The target is an archaeal protein of the histidine triad (HIT) family, the group of hydrolases that includes diadenosine tetraphosphate (Ap4A) hydrolases. The site lies in the N-terminal part of its chain and takes in a short helix, neighbouring loops and a little strand.

Target sequence: MSDSNECVFCEIIDGIRDATVLVETNECICVLDKYPVNKEHALALPKAHVQHLNEFDTLSFYPFLERAITRVRQQYQPDGLNVGINDGSVAGQTIPHLHWHIIPRYNGDTKDPTGGVRGVIPSERTY

The binder is a nanobody (VHH) of 118 residues, which starts as: EVQLVESGGGVVQPGRSLRLSCAASGYTLRFHAMHWVRQAPGKGLEWIGNIGSFGSTKYNPSLKSLVTISRDDSTNTLYLQMNSLRAEDTAIYYCARAKVGSKVIGYWGKGTLVTVSS

A model of the two together, with the target as the first chain:
């Protein structure tokens, strides 16, 4: 899916694919992930179809990201969060539309959470 | 107070072209995906196409070569250009505002009738 006509996020934005919308503004949305890592895993993204951080005014997006994180905290009351982005296919981006993962964490949801986002390279999770 | 008002319908001869307008009020058109849909007499609704909130268009494959959707952000107006009209294009044409994350279209115009007759 290399353009907006075949992008699942653009289909959600255009009202031709169903999703649970947590927050919406004129330029941004936050939706629940259809394939969550953990319960209530959310995705925050610009409506504009851009792929990479360097194609986008990320400074203007951060107030929305904060709103999305706040909504997830208030609605689902997680014990912690992992927040991150996969910028490019080498980093694991599978849908080429820039999106932030907001992954709620709960006490006991994994045996040893040490390392957090370091686990993107599993052998380097701990040091 | 979202309002959508279609205009430009009427009786037209086969082979001619027609442009329909949809004037939007109560919101800023360009921040929402907008659809054109039609209903021929005795038939169900047929999706014609949409224009996304940032200008990309998608069309029903059976109509793609015959229609063009555009908008004018300065007048908050959506357009449907139809070419090479045929008798089977006789229908009520609606503009509609998409709802994010829902296939159910939330806001519809009242429609404008196009009759293609020789």
């Amino acid at each position: 899916m290399s353009d907006s006509n075949e992008c699942v996020f653009c289909e959600i934005i255009d009202g031709i694919r169903d999703a649970t919308v947590l927050v919406e503004t004129n330029e941004c949305i936050c939706v629940l992930d259809k394939y969550p890592v953990n319960k209530e895993h959310a995705l925050a993204l610009p409506k504009a179809h851009v792929q990479h951080l360097n194609e986008f005014d990320t400074l203007s997006f951060y107030p929305f990201l904060e709103r999305a994180i706040t909504r997830v905290r208030q609605q689902y009351q997680p014990d912690g969060l992992n927040v991150g982005i996969n910028d490019g296919s080498v980093a694991g981006q599978t849908i080429p539309h820039l999106h932030w993962h907001i992954i709620p964490r709960y006490n006991g949801d994994t045996k040893d959470p040490t390392g957090g986002v370091r686990g993107v390279i599993p052998s380097e999770r701990t040091y | 107070e979202v309002q959508l008002v279609e205009s430009g319908g009427g009786v037209v001869q086969p082979g001619r072209s027609l442009r329909l307008s949809c004037a939007a009020s109560g919101y800023t058109l360009r921040f929402h995906a907008m659809h054109w849909v039609r209903q021929a007499p005795g038939k169900g609704l047929e999706w014609i196409g949409n224009i996304g909130s940032f200008g990309s268009t998608k069309y029903n494959p059976s109509l793609k070569s015959l229609v063009t959707i555009s908008r004018d952000d300065s007048t908050n107006t959506l357009y449907l250009q139809m070419n090479s009209l045929r008798a089977e294009d006789t229908a009520i044409y609606y503009c509609a505002r998409a709802k994010v994350g829902s296939k159910v279209i939330g806001y519809w115009g009242k429609g404008t009738l196009v009759t293609v007759s020789s």

Numbering runs sequentially along each chain and follows no antibody scheme. All structures and outcomes here are computational predictions, and none comes from an assay.

In the starting complex, the binder's CDR3 loop sets Val100 against target Ile12, Ile13, Glu24 and Ile29. Gly101 makes backbone-to-backbone hydrogen bonds with target Ile12 and Ala19, and Lys103 lies along target Ile16 and Asp18. In CDR1, Phe31 rests on target Asn26 and Glu27, and Ala33 on target Asp14, while CDR2 contributes Phe54 and Lys58. Each candidate is compared with its parent, the best design so far, and mutations are always in the binder.

The first candidate has valine in place of Asn50 and lysine in place of Ala98, and predicted affinity falls sharply. In the parent, Asn50 grazes target Asp14 and Ile16, and Ala98 grazes target Asp14 and Gly15. The candidate has no reliable pose. Lysine may be too long for an alanine's space, or the polar amide may be missed, but the effects cannot be separated.

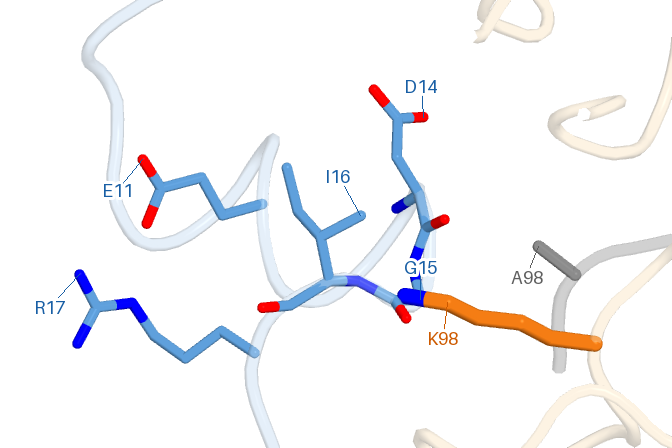
Lysine (orange) in place of Ala98 (gray), laid onto the parent's pose, with target Glu11 and Asp14 to Arg17 in blue. Here and below, any dashes link polar atoms that lie close in one sampled model; the text counts only contacts that most of the models share.

Aspartate in place of Ser102 is predicted to be strongly deleterious. This CDR3 serine only brushes target Gly15, Arg17 and Asp18, and the mutant cannot be placed with confidence. Such light contacts do not explain so large a loss.

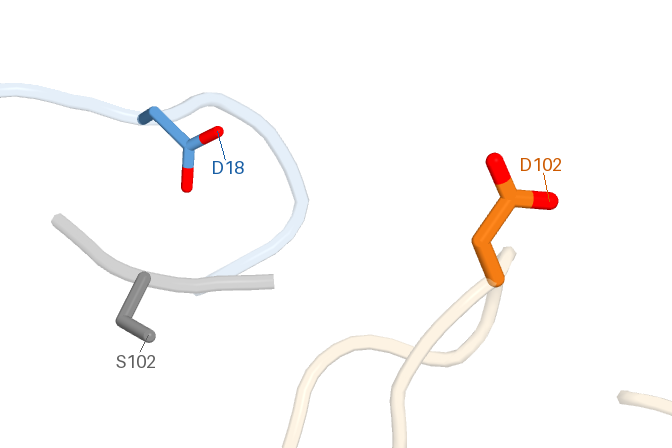
Aspartate in place of Ser102, laid onto the parent's pose beside target Asp18.

With asparagine in place of Ser56 and histidine in place of Lys58, the candidate is far inferior by the score. Ser56 hardly reaches target Ser4 and Asn5, whereas Lys58 hydrogen-bonds to the backbone of Asn5 and lies against both Asn5 and Ile16. No dependable pose emerges. A short ring probably cannot reproduce lysine's flexible reach, though either mutation could be responsible.

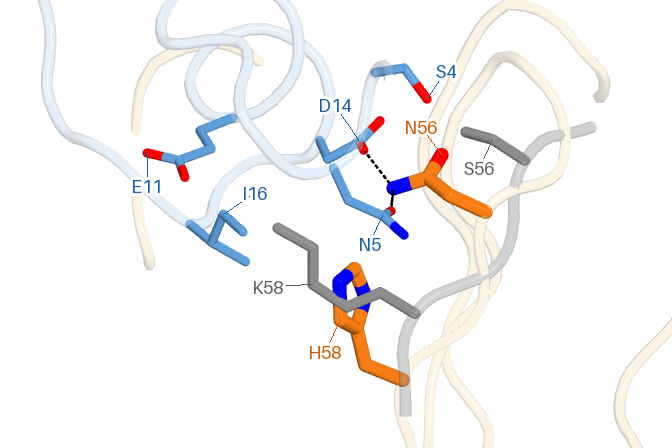
Histidine in place of Lys58 and asparagine in place of Ser56, with target Ser4, Asn5, Glu11, Asp14 and Ile16.

Tryptophan in place of both Lys58 and Gly101 is predicted to destabilize the complex severely. The pair replaces the lysine that holds target Asn5 and the glycine bonded to target Ile12 and Ala19, leaving the binding mode uncertain. Where backbones approach so closely there is probably little room for an indole, although its share of the loss is unknown.

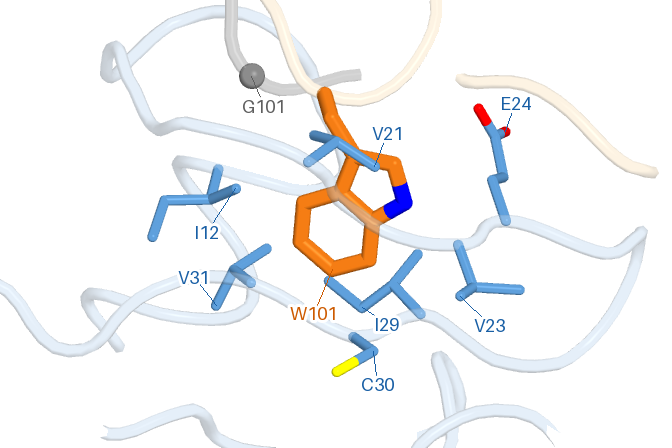
Tryptophan in place of Gly101, laid onto the parent's pose near target Ile12, Val21, Glu24 and Ile29.

Another candidate carries tyrosine in place of Val100 and proline in place of Gly101, and its predicted affinity falls steeply. Valine offers a compact hydrophobic surface to the target's isoleucines, and glycine offers its backbone. Tyrosine is much larger, while proline restricts the backbone and has no amide hydrogen to donate. Either could upset the fit, but there is no trustworthy structure to consult.

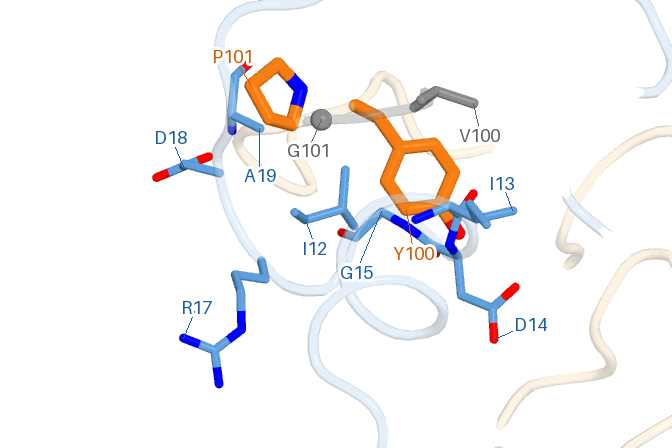
Tyrosine in place of Val100 and proline in place of Gly101, laid onto the parent's pose near target Ile12, Ile13 and Ala19.

Tyrosine in place of Ser102 is much inferior by the score. It keeps a hydroxyl but carries it far out on a ring, and the serine's light touch around target Asp18 gives way to an unresolved pose. A hydroxyl alone appears insufficient.

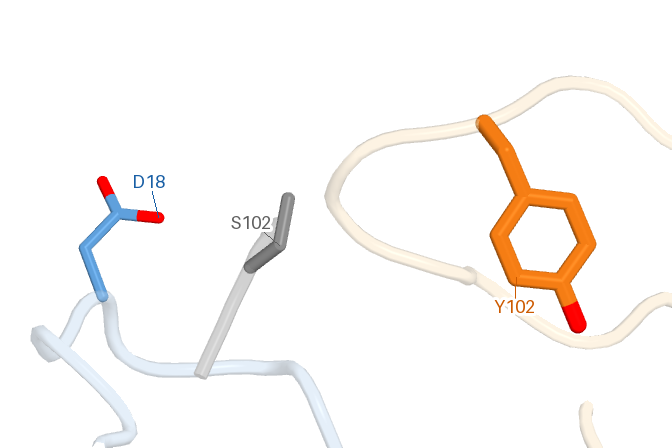
Tyrosine in place of Ser102, laid onto the parent's pose beside target Asp18.

With leucine in place of Ser102, predicted affinity again falls a long way. No convincing complex is found, so nothing suggests that a hydrophobic side chain can turn the serine's marginal contacts into useful packing.

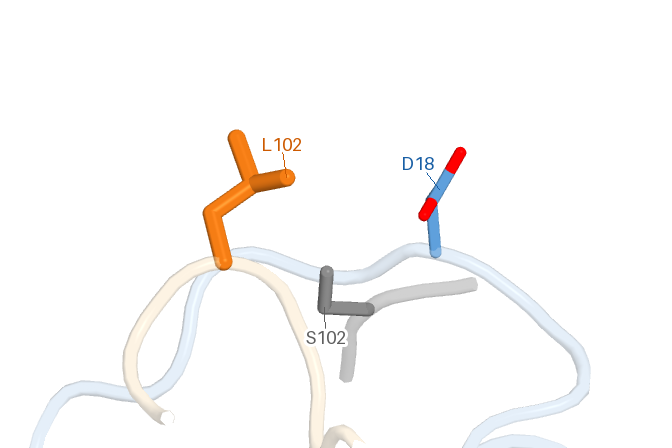
Leucine in place of Ser102, overlaid on the parent's pose with target Asp18.

Glutamine in place of Gly101 is predicted to be highly deleterious. The pose is uncertain, but this time the glycine mutation stands alone. Glycine takes little space and adopts backbone angles that other residues resist, and either property may underlie its hydrogen bonds to target Ile12 and Ala19.

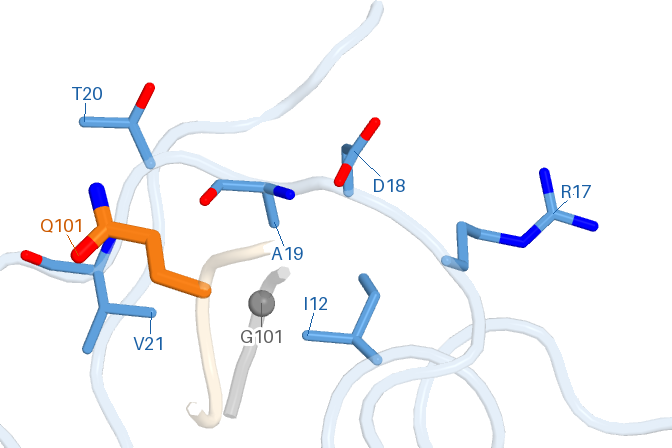
Glutamine in place of Gly101, laid onto the parent's pose with target Ile12 and Arg17 to Val21.

Glycine in place of Ser102 is predicted to destabilize the complex greatly, and it yields no settled pose. Bulk alone therefore cannot explain this position, since removing the side chain is costly too. Serine may help shape CDR3, although its faint target contacts cannot establish that.

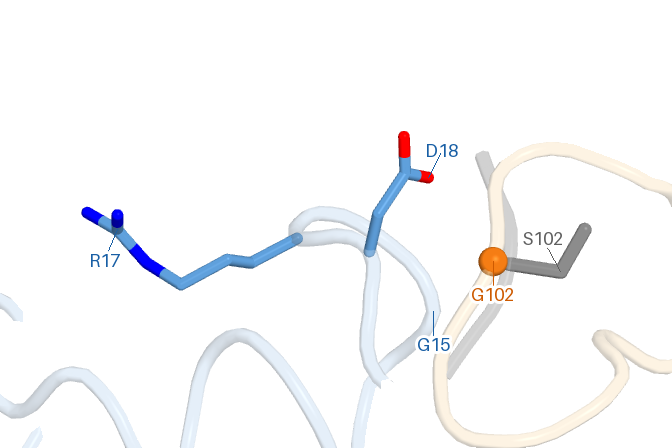
Glycine in place of Ser102, with target Gly15, Arg17 and Asp18.

The candidate with tyrosine in place of Ser53 and valine in place of Lys99 is far inferior by the score. Ser53 skims target Ile13 and Asp14, Lys99 skims target Gly15, and their replacements cannot be located reliably. Crowding at the target helix or a distorted CDR3 are both plausible.

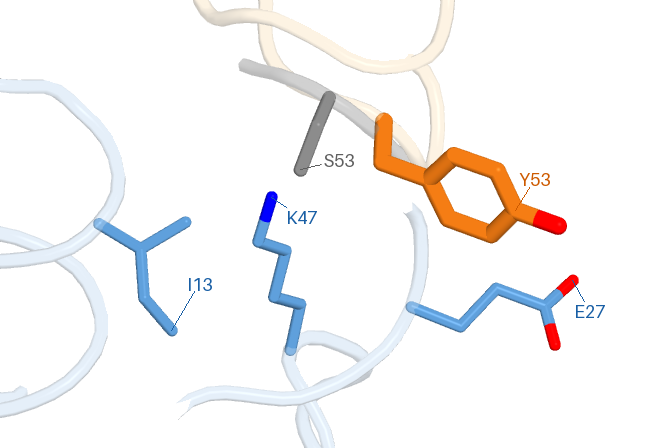
Tyrosine in place of Ser53, laid onto the parent's pose with target Ile13, Glu27 and Lys47.

Predicted affinity falls with tryptophan in place of Phe31, though less drastically. The phenyl ring lies against target Asn26 and Glu27, and no firm pose is obtained for the indole. Ring size and shape seem to matter as well as aromatic character.

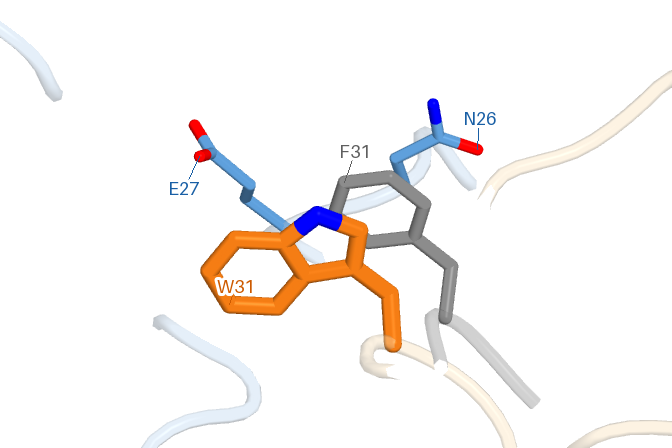
Tryptophan in place of Phe31, with target Asn26 and Glu27.

Asparagine in place of Phe54, together with alanine in place of Gly106, is predicted to be beneficial. Phe54 rests on target Lys47 and Ala48, whereas the asparagine merely grazes target Asn5. Position 106 has no lasting target contact before or after. The contacts do not explain the gain, and neither mutation can take the credit alone. Both pass into the new parent.

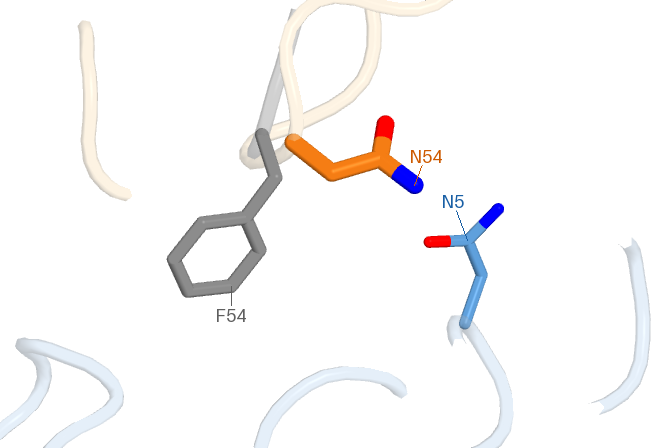
Asparagine in place of Phe54 near target Asn5, with the old binder laid onto the new pose.

With phenylalanine in place of Leu29, predicted affinity rises. Neither side chain steadily touches the target, but the binder's adjacent Thr28 gains hydrogen bonds to target Glu27 and to the backbone of target Asn26. The larger ring may pack within the nanobody and reposition CDR1. This candidate becomes the parent.

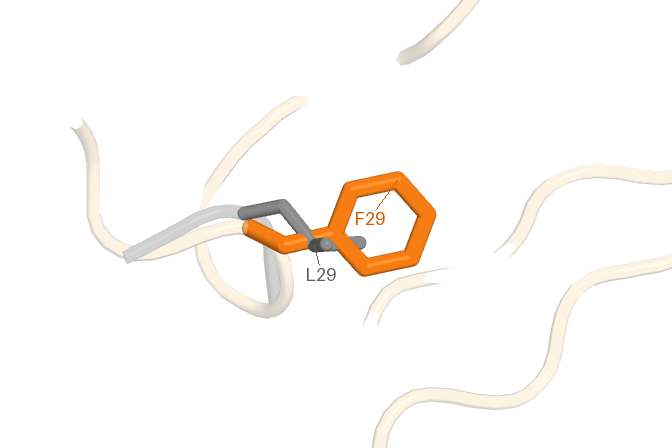
Phenylalanine in place of Leu29, with no target residue close enough to be drawn.

Tyrosine in place of Phe31 and asparagine in place of Gly101 are together predicted to be strongly deleterious. In this parent, Phe31 contacts target Glu27, Lys47 and Ala48, and Gly101 retains its backbone bonds. The candidate's placement is unclear. The loss matches every other replacement of Gly101, so it says little about the tyrosine itself.

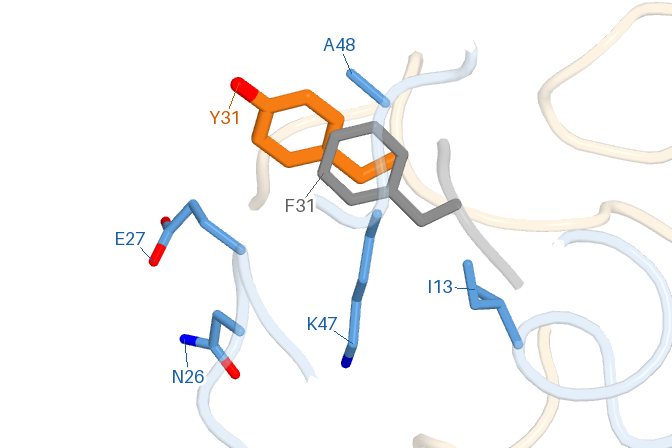
Tyrosine in place of Phe31, with target Ile13, Asn26, Glu27, Lys47 and Ala48.

Valine in place of Ser53 is predicted to stabilize the complex. By now the serine hydrogen-bonds to target Asp14 through both backbone and side chain. Valine keeps the backbone bond and trades the other for packing against target Ile13, which plausibly suits a small hydrophobic group. Elsewhere, binder Asn50 gains a hydrogen bond to the Asp14 backbone. Binder Phe31 regains target Asn26 and exchanges its packing on target Lys47 for a backbone hydrogen bond, while Thr28 loses its bonds to the target. The valine is carried forward.

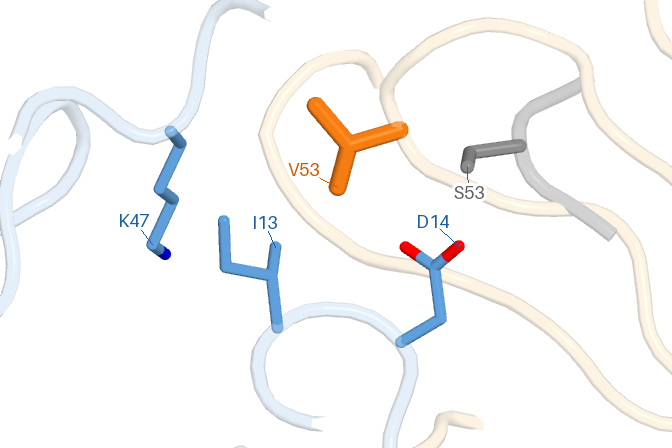
Valine in place of Ser53, with target Ile13, Asp14 and Lys47.

Arginine in place of Asn54 is far inferior by the score. In the current parent, the asparagine hydrogen-bonds to the backbone of target Lys47 and His49 and nestles against Ala48 and His49. Arginine gives no credible pose. Its length probably spoils that close fit, and its charge may be unwelcome near Lys47.

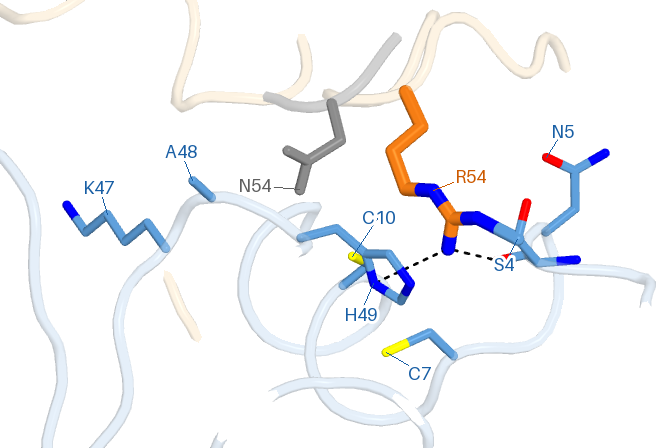
Arginine in place of Asn54, with target residues including Asn5, Lys47, Ala48 and His49.

For tyrosine in place of Asn50, predicted affinity falls. The ring lies against target Asp14 and Ile16 but lacks asparagine's hydrogen bond to the Asp14 backbone. Binder Lys58 also loses its bond to target Asn5, although binder Ser56 gains one to target Ser4. The new contacts apparently do not repay the lost ones.

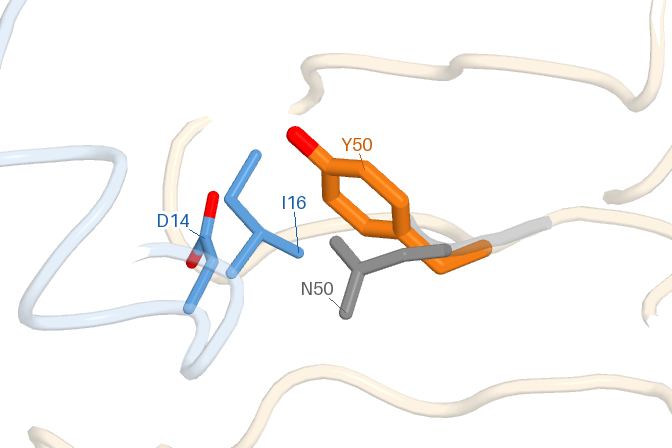
Tyrosine in place of Asn50, with target Asp14 and Ile16.

Arginine in place of Ser102 is predicted to destabilize the complex severely. Like serine, it only brushes target Gly15, Arg17 and Asp18, forming no salt bridge with the aspartate. The parent's salt bridge between binder Lys58 and target Glu11 also disappears. This hints at an indirect effect, consistent with a role for serine in shaping the loop.

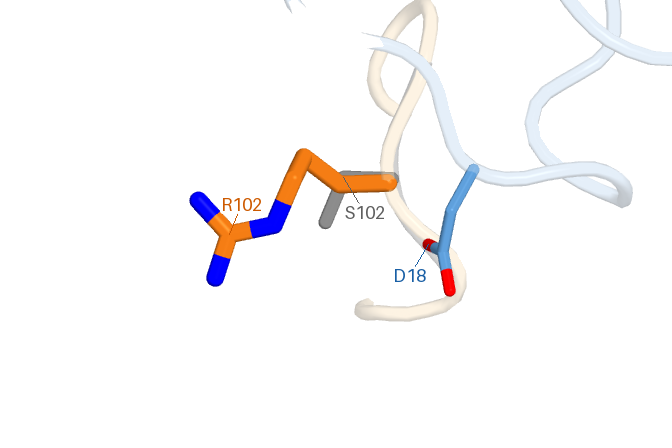
Arginine in place of Ser102, beside target Asp18.

The best design overall has phenylalanine in place of Leu29, valine in place of Ser53, asparagine in place of Phe54 and alanine in place of Gly106. It is far superior to the start by the score, and its interface is predicted with confidence.

Final sequence: EVQLVESGGGVVQPGRSLRLSCAASGYTFRFHAMHWVRQAPGKGLEWIGNIGVNGSTKYNPSLKSLVTISRDDSTNTLYLQMNSLRAEDTAIYYCARAKVGSKVIAYWGKGTLVTVSS

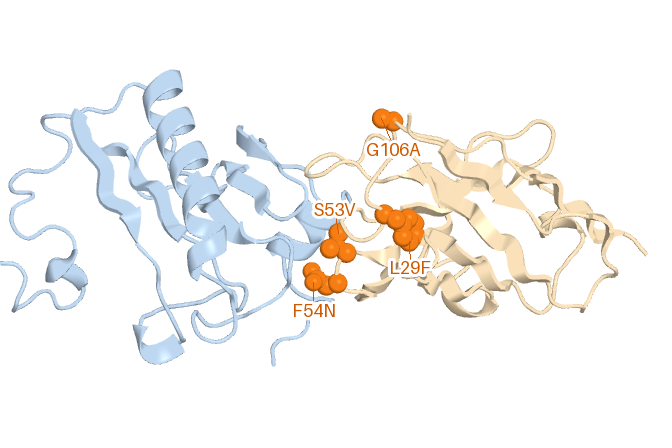
The whole final complex, with the target pale blue, the binder pale orange and side chains that differ from the start as orange spheres.

The predictions favor a binder that fits closely around the target's stretch from Glu11 to Ala19, using compact side chains and hydrogen bonds involving backbone. In CDR3, that means valine at 100 against the target's isoleucines, glycine at 101 for the backbone pairing, and Lys103 along target Ile16 and Asp18. Serine is preferred at 102 over every alternative tried, despite its slight contact.

In CDR2, they favor a small hydrophobic residue at 53 against target Ile13, short amides at 50 and 54 that bond to target backbone, and lysine at 58 reaching target Asn5 and Glu11. In CDR1, they favor phenylalanine at 31 against target Asn26 and Glu27, with Ala33 on target Asp14 and Phe29 apparently helping indirectly. The changes to avoid are replacing Gly101 or Ser102 and introducing tryptophan at 31, tyrosine at 50 or arginine at 54. Large side chains at 53, 98 and 100, and rings at 58, also deserve caution, though that evidence comes only from paired mutations.